Researcher: The binder covers a mostly helical surface near the N-terminus of a bacterial thioesterase, where aromatic and aliphatic side chains lie beside small polar ones.

The target is: MRSLQLSSYNTYTFLKLPSAWWSGVRVTKIDDLQSEVSVRYRWVNQNPFGSIFWAVQGMAAELSTAVFLMSTIKKSKKSVSMLVLKNSAVFKKKAKGLVKFNCSQGHAAIIAVERAISSGEPVSVSLKSVGVDSSGETVSEFEFEWSLKNKQI

The starting 68-residue minibinder is: PSDEEELFELLQKVFDKLMELEENGGDEDEIKELYKALAEVNVLVAYYKAGDEEAIKEAMEVLKKVLQ

This is the structural model for those sequences.
Amino acid sequence: MRSLQLSSYNTYTFLKLPSAWWSGVRVTKIDDLQSEVSVRYRWVNQNPFGSIFWAVQGMAAELSTAVFLMSTIKKSKKSVSMLVLKNSAVFKKKAKGLVKFNCSQGHAAIIAVERAISSGEPVSVSLKSVGVDSSGETVSEFEFEWSLKNKQI
Amino acid sequence: PSDEEELFELLQKVFDKLMELEENGGDEDEIKELYKALAEVNVLVAYYKAGDEEAIKEAMEVLKKVLQ
Repeated sequence: MRSLQLSSYNTYTFLKLPSAWWSGVRVTKIDDLQSEVSVRYRWVNQNPFGSIFWAVQGMAAELSTAVFLMSTIKKSKKSVSMLVLKNSAVFKKKAKGLVKFNCSQGHAAIIAVERAISSGEPVSVSLKSVGVDSSGETVSEFEFEWSLKNKQI
Repeated sequence: PSDEEELFELLQKVFDKLMELEENGGDEDEIKELYKALAEVNVLVAYYKAGDEEAIKEAMEVLKKVLQ
């Protein structure tokens, strides 16, 4: 049986990020260090050239970074806002089949949230996500600069 | 529990069931029925967010039915 934790993230996606959910974005792994968000090439999420639309890749990549922030904020029981200030991407290969976006910066995300909670100033953290297809080849790389602010102070 | 909390819990059960079916090559008709229910629920949630308070209760009933 998969953890109730995964179904909670996918319920969140369905309710709060329905465009990502209906595009096929699913959280498939989350622990303190690593996340994995999958998306499969489908008619509904394609671009005209037979690849997963760049923005759909972006949704999966962003979510793979955001899950650490959201989880840590929830555990803290503090009101902390999250905002993407910048994102950038490099596209290396057409994204076909099943693509998995991984972020391994869970620790950095946790530290950034803890600093935002203890500080009266916004805290910035950059988190990377790498999309890999079933052949093991990188299809895209994303970076997100997140701003976190404790709204309780 | 609030209606929103109950809806969330029902959705978790549906997603657990869907994951099991999809991972294990489950019955395609059953998978289709779950997706149809989720599409209906998604519409009802949109009406609920727009002020139709009864829509969330309808969404919960749709989910309870497919979980039987």

How does it sit there?

Modeller: Its first two helices face the target. The structures and outcomes are all predictions, with no affinity measurements behind them. Each design mutates the baseline, the best binder so far, and is compared with it.

Researcher: Which direction does binding move with p.Asp16Glu?

Modeller: Nowhere; predicted binding stays flat. Asp16, in helix 1, hydrogen-bonds to target Ser7, while the longer glutamate only grazes target Leu4 and Ser7. That bond seems dispensable here, and the baseline stands.

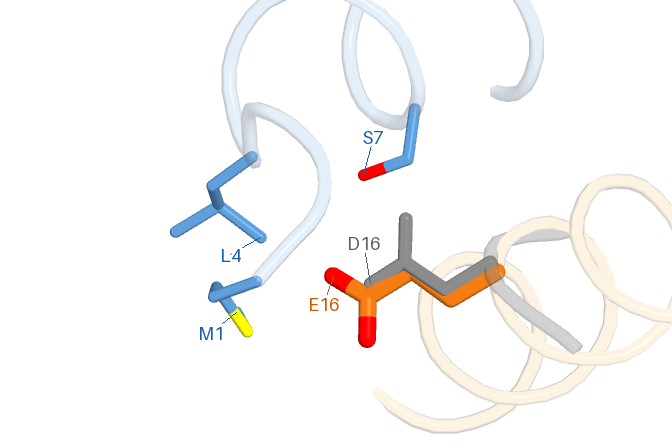
Binder p.Asp16Glu near target Leu4 and Ser7, with the old side chain gray, the new one orange and target residues blue. The close-ups each come from a single predicted structure, whose polar contacts are dashed; the text counts only contacts that most of the models share.

Researcher: Is p.Leu38Thr worth pursuing?

Modeller: No, it is predicted to bind far worse. Leu38, in helix 2, rests against target Phe14 and Trp21, and with threonine no reliable complex emerges. A shorter, more polar side chain probably covers those rings poorly.

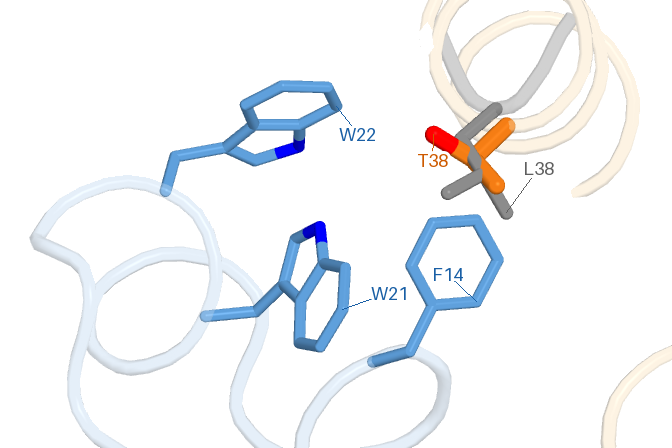
Binder p.Leu38Thr with target Phe14, Trp21 and Trp22.

Researcher: Determine whether binding rises after p.Leu38Lys + p.Lys49Arg.

Modeller: No, predicted binding falls steeply, and the binder's placement becomes uncertain. Lysine brings a charge to the aromatic patch, while arginine keeps a positive charge where Lys49 lies near target Lys16. The threonine result makes losing Leu38 the likelier cause, though the mutations aren't separated.

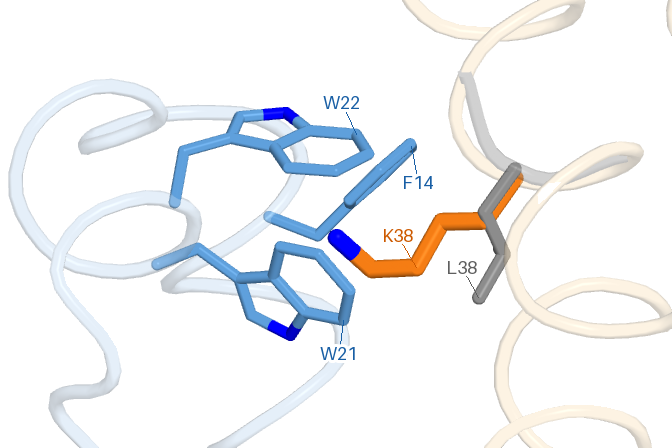
Binder p.Leu38Lys, overlaid on the earlier design's pose, with target Phe14, Trp21 and Trp22.

Researcher: Does p.Asp16Thr + p.Glu20Phe hold the target more tightly?

Modeller: Seemingly not; its modelled grip stays similar. Thr16 keeps a hydrogen bond to target Ser7 and adds one involving the backbone. Binder position 20 makes no lasting contact as either residue, so the ring finds no partner. Neither mutation is kept.

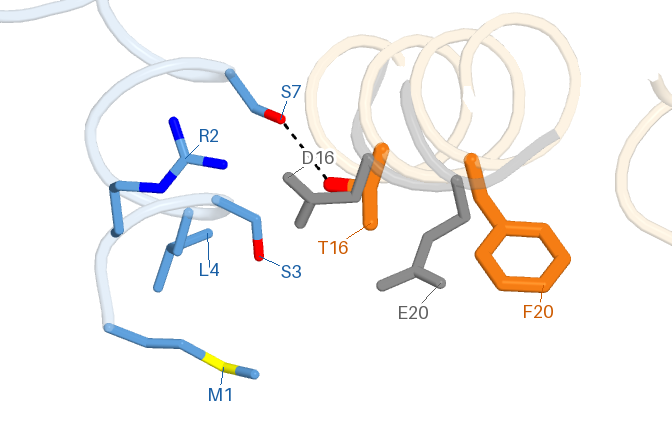
Binder p.Asp16Thr + p.Glu20Phe near target Met1, Arg2, Leu4 and Ser7.

Researcher: Which way does p.Phe15Ala move binding?

Modeller: Downward, in the prediction. Phe15 reaches from helix 1 to target Asn10, Thr11, Phe14 and Trp21, whereas alanine only brushes Thr11. The site appears to need more hydrophobic bulk than a methyl group.

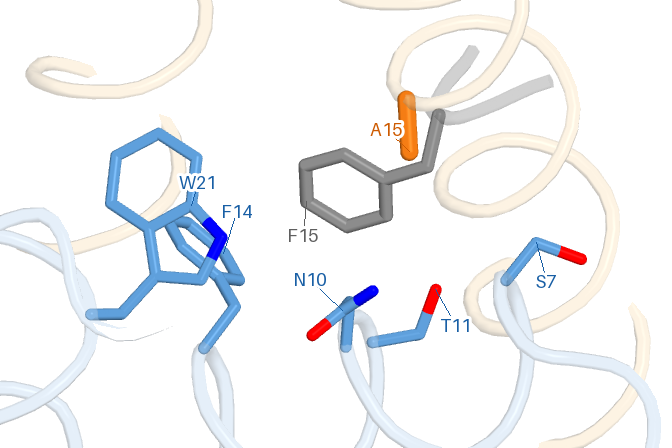
Binder p.Phe15Ala with target Asn10, Thr11, Phe14 and Trp21.

Researcher: Is p.Gln12Leu worth following up?

Modeller: Not for binding, which is computed to be about unchanged. Gln12 lies against target Ser7 and Ser8 and hydrogen-bonds to the latter. Leucine gives up that bond but touches both serines and target Leu4, perhaps an even trade.

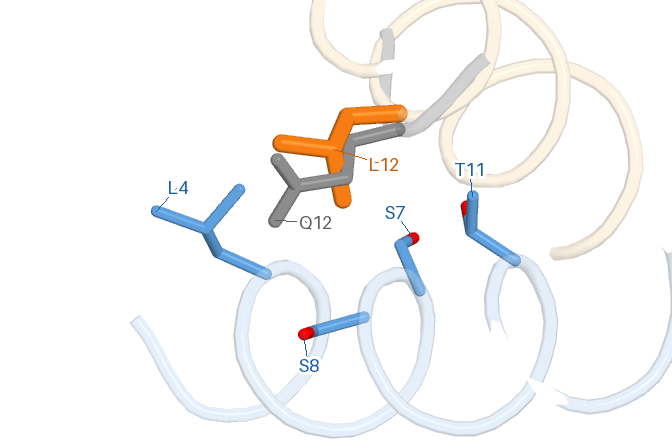
Binder p.Gln12Leu with target Leu4, Ser7 and Ser8.

Researcher: Does binding rise after p.Gln12Val + p.Phe15Ile?

Modeller: Yes, predicted binding rises sharply, and this becomes the baseline. Val12 leaves the serines for target Thr11, and Ile15 keeps the phenylalanine's partners. Elsewhere, binder Leu18, Met19 and Tyr35 gain contact with target Trp21, Asn10 and Trp22, respectively. The compact, branched side chains may let the helices settle closer, but neither mutation can take the credit alone.

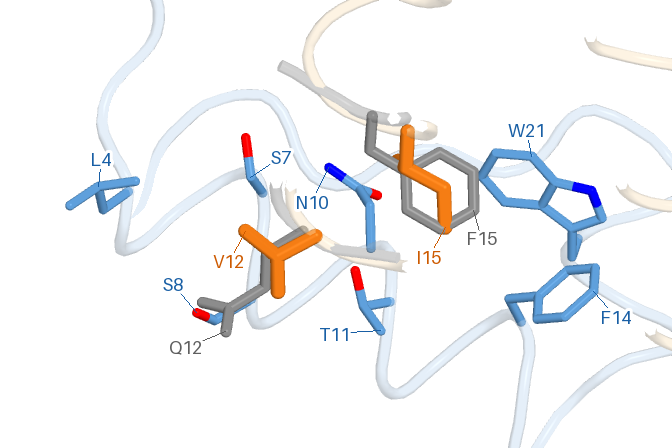
Binder p.Gln12Val + p.Phe15Ile with target Ser8, Asn10, Thr11, Phe14 and Trp21.

Researcher: Does p.Phe8Ala + p.Val41Trp grip more tightly?

Modeller: Seemingly not; the predicted grip loosens greatly, leaving no trustworthy pose. In the baseline, Phe8 covers target Ser8, Thr11 and Leu15, and Val41 meets target Phe14. Alanine may leave a gap, tryptophan may crowd the interface, or both.

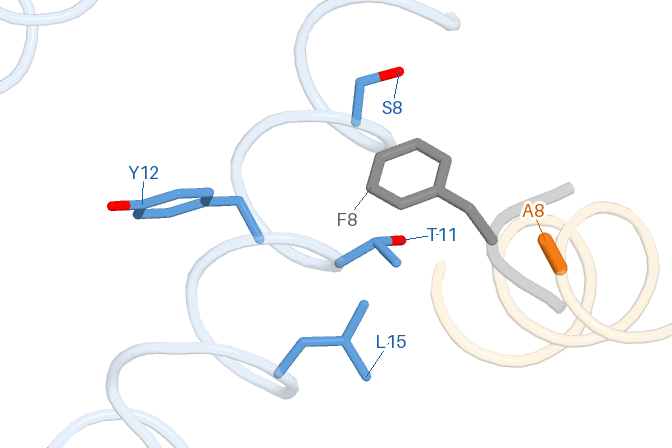
Binder p.Phe8Ala with target Ser8, Thr11, Tyr12 and Leu15.

Researcher: Where does binding go with p.Leu11Glu?

Modeller: Downward, by prediction. Leu11, in helix 1, touches target Thr11, Phe14 and Leu15; glutamate hardly reaches Thr11 and Leu15. Binder Leu18 loses target Trp21, and binder Leu38 and Ala39 lose target Trp22. New contacts, including a salt bridge from binder Glu22 to target Arg26, don't compensate. A carboxylate probably suits this largely nonpolar spot badly.

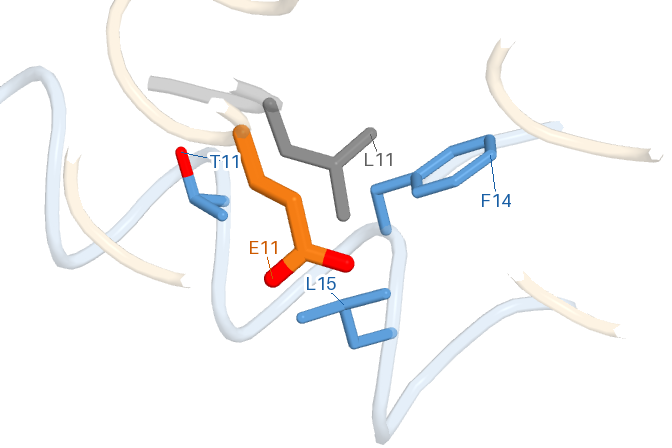
Binder p.Leu11Glu with target Thr11, Phe14 and Leu15.

Researcher: Is p.Glu22Asp + p.Ala39Ile worth taking further?

Modeller: No, it is expected to bind worse. The shorter Asp22 loses the baseline's salt bridge to target Arg42. Ile39 meets target Trp22 as alanine does, but binder Tyr35 loses that ring. Either the lost charge pair or the added bulk could be responsible.

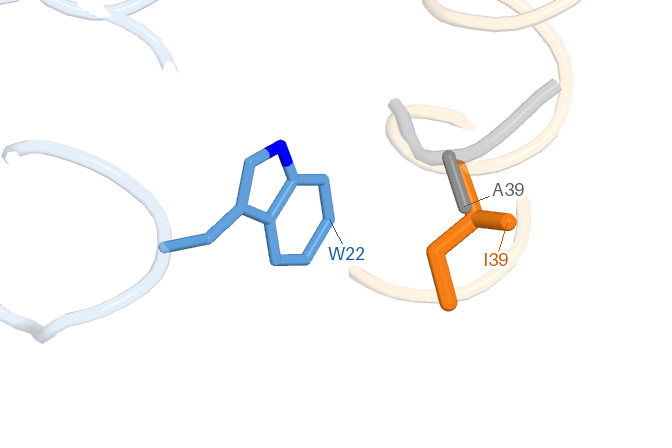
Binder p.Ala39Ile beside target Trp22.

Researcher: Determine whether p.Ala39Gly + p.Asn42Ala raises binding.

Modeller: No, computed binding stays level. Gly39 scarcely touches target Trp22, and Ala42 keeps contact with target Phe14 but lacks asparagine's hydrogen bond to Trp22. These helix 2 contacts with the tryptophan seem to matter little, and the baseline stays.

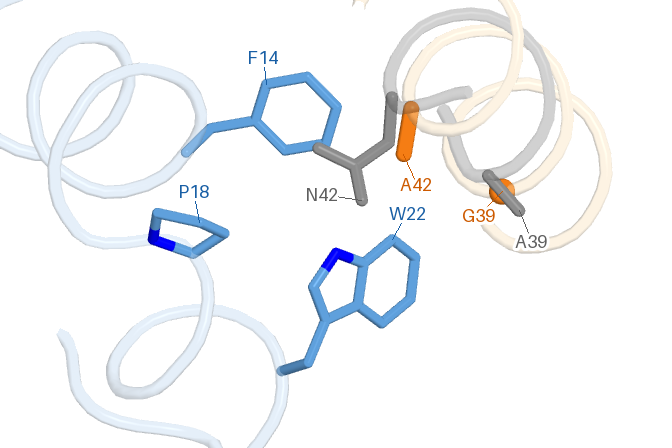
Binder p.Ala39Gly + p.Asn42Ala with target Phe14, Pro18 and Trp22.

Researcher: Does p.Leu11Ala hold on more tightly?

Modeller: Seemingly yes; the modelled grip tightens, making this the new baseline. Alanine gives up leucine's packing and only grazes target Thr11. However, binder Asp16 now rests against target Ser7, and binder Asn42 hydrogen-bonds to the backbone of target Phe14. A small side chain may let the neighbours seat better, without the charge that glutamate brings.

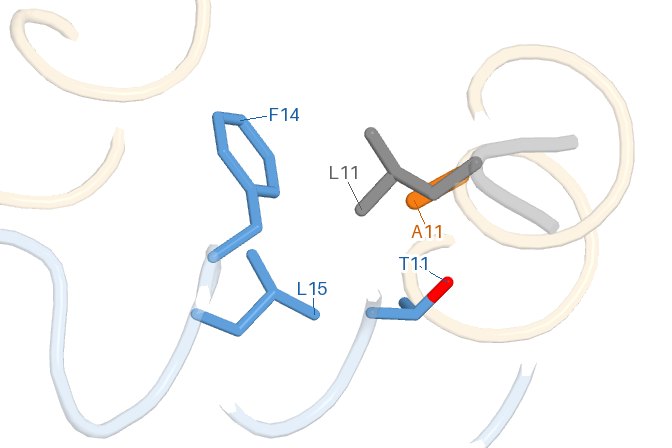
Binder p.Leu11Ala with target Thr11, Phe14 and Leu15.

Researcher: Which direction does binding take with p.Glu23Ile + p.Tyr35Phe?

Modeller: Downward, the prediction says. Isoleucine cannot make Glu23's salt bridge to target Arg2, and binder Asp16 loses its packing against target Ser7. Phe35 still meets target Trp22. The lost charge pair is a plausible cause, but the missing tyrosine hydroxyl could also contribute.

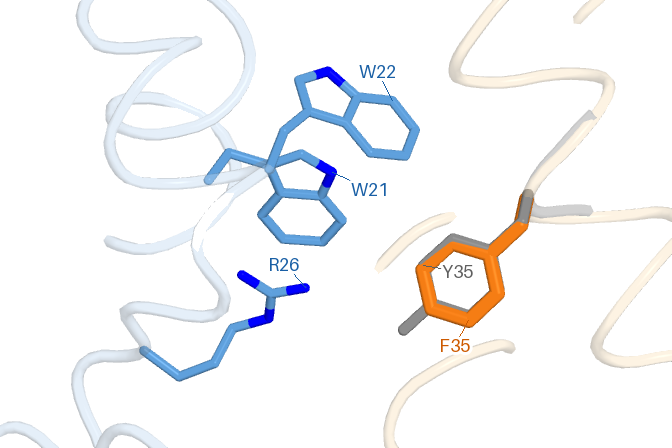
Binder p.Tyr35Phe with target Trp21, Trp22 and Arg26.

Researcher: Is p.Ala11Asp + p.Leu38Tyr worth pursuing?

Modeller: No, it is predicted to bind much worse, with no dependable docked arrangement. Aspartate puts a charge where Ala11 skims target Thr11. Tyrosine is bulkier and more polar than Leu38, which now sits against target Phe14 and Trp22. Earlier results make both suspect.

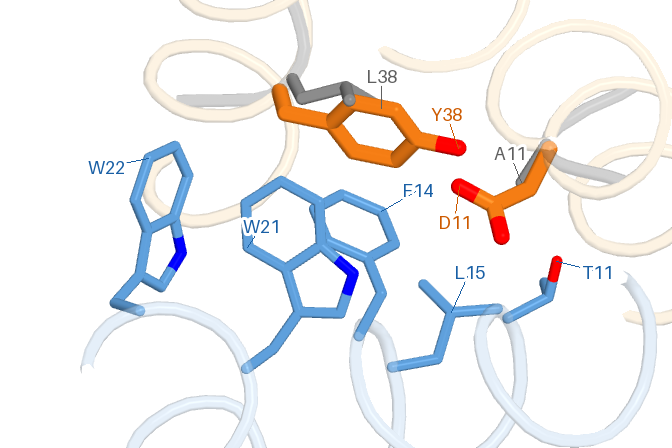
Binder p.Ala11Asp + p.Leu38Tyr, overlaid on the earlier design's pose, with target Thr11, Phe14, Leu15 and Trp22.

Researcher: Does binding rise with p.Tyr35Phe + p.Val45Ile?

Modeller: No, computed binding falls. Phe35 keeps target Trp22, and Ile45, like valine, hardly touches target Leu15. Binder Asn42 loses its bond to the backbone of target Phe14, though the mutated residues' contacts don't explain why. Both designs with Phe35 fare worse, but neither isolates it.

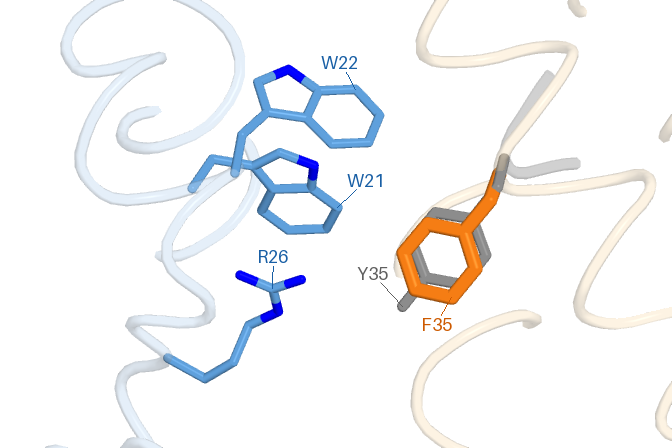
Binder p.Tyr35Phe beside target Trp21, Trp22 and Arg26.

Researcher: Does p.Phe8Ser hold the target more firmly?

Modeller: Seemingly not; its predicted grip loosens. The ring spans target Ser8, Thr11 and Leu15, while serine makes only glancing contact with the last two. This single mutation suggests that the broad nonpolar cover matters.

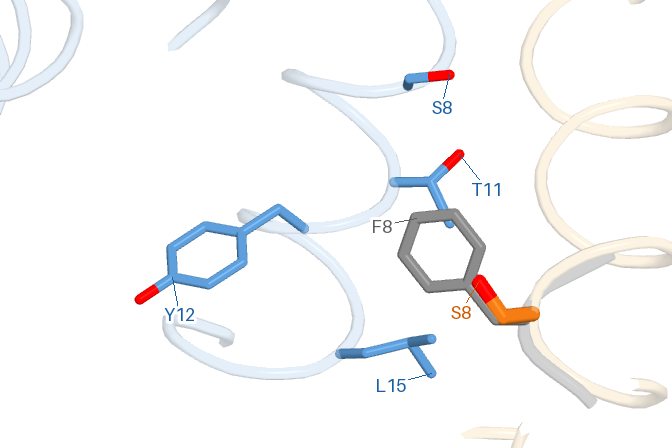
Binder p.Phe8Ser with target Ser8, Thr11, Tyr12 and Leu15.

Researcher: Which way does binding move with p.Phe8Ile + p.Glu23Ile?

Modeller: Downward, as modelled. Ile8 is hydrophobic yet only skims target Thr11 and Leu15, so it seems to lack the ring's reach. Ile23 also forfeits the salt bridge to target Arg2, and the two effects can't be separated.

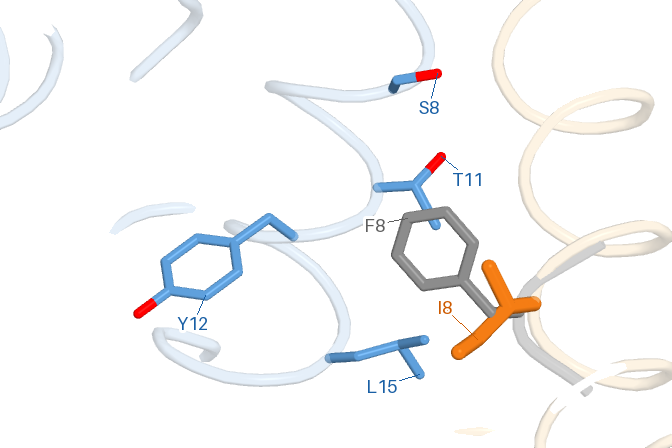
Binder p.Phe8Ile near target Ser8, Thr11, Tyr12 and Leu15.

Researcher: Which design comes out best overall?

Modeller: The one carrying p.Leu11Ala + p.Gln12Val + p.Phe15Ile. It is predicted to bind far better than the start, with a confidently modelled interface.

Its sequence is: PSDEEELFELAVKVIDKLMELEENGGDEDEIKELYKALAEVNVLVAYYKAGDEEAIKEAMEVLKKVLQ

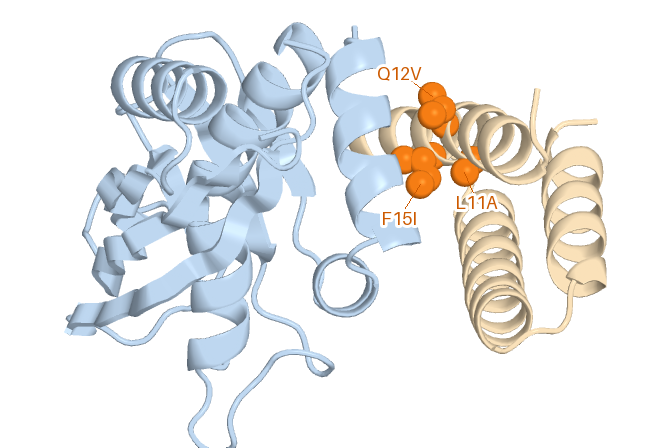
The final complex, with the target pale blue, the binder pale orange and side chains that differ from the start as orange spheres.

Researcher: What does this target want from a binder?

Modeller: The predictions favor well-fitted hydrophobic cover over the target's Thr11, Phe14, Leu15, Trp21 and Trp22. On binder helix 1, that means an aromatic ring at 8, a small uncharged residue at 11, and valine at 12 paired with isoleucine at 15. On helix 2, they favor leucine at 38 and, less certainly, keeping Tyr35 and Val41. At the edge, binder Glu22 and Glu23 seem worth keeping for the target's arginines, though neither is mutated alone. Binder position 16 tolerates other polar residues, and 39 and 42 tolerate shrinking together.

The predictions argue against an acid at binder position 11, small side chains at 8 or 15, and polar or charged replacements at 38. Extra bulk at 39 or 41 is also suspect, although that evidence comes only from paired mutations.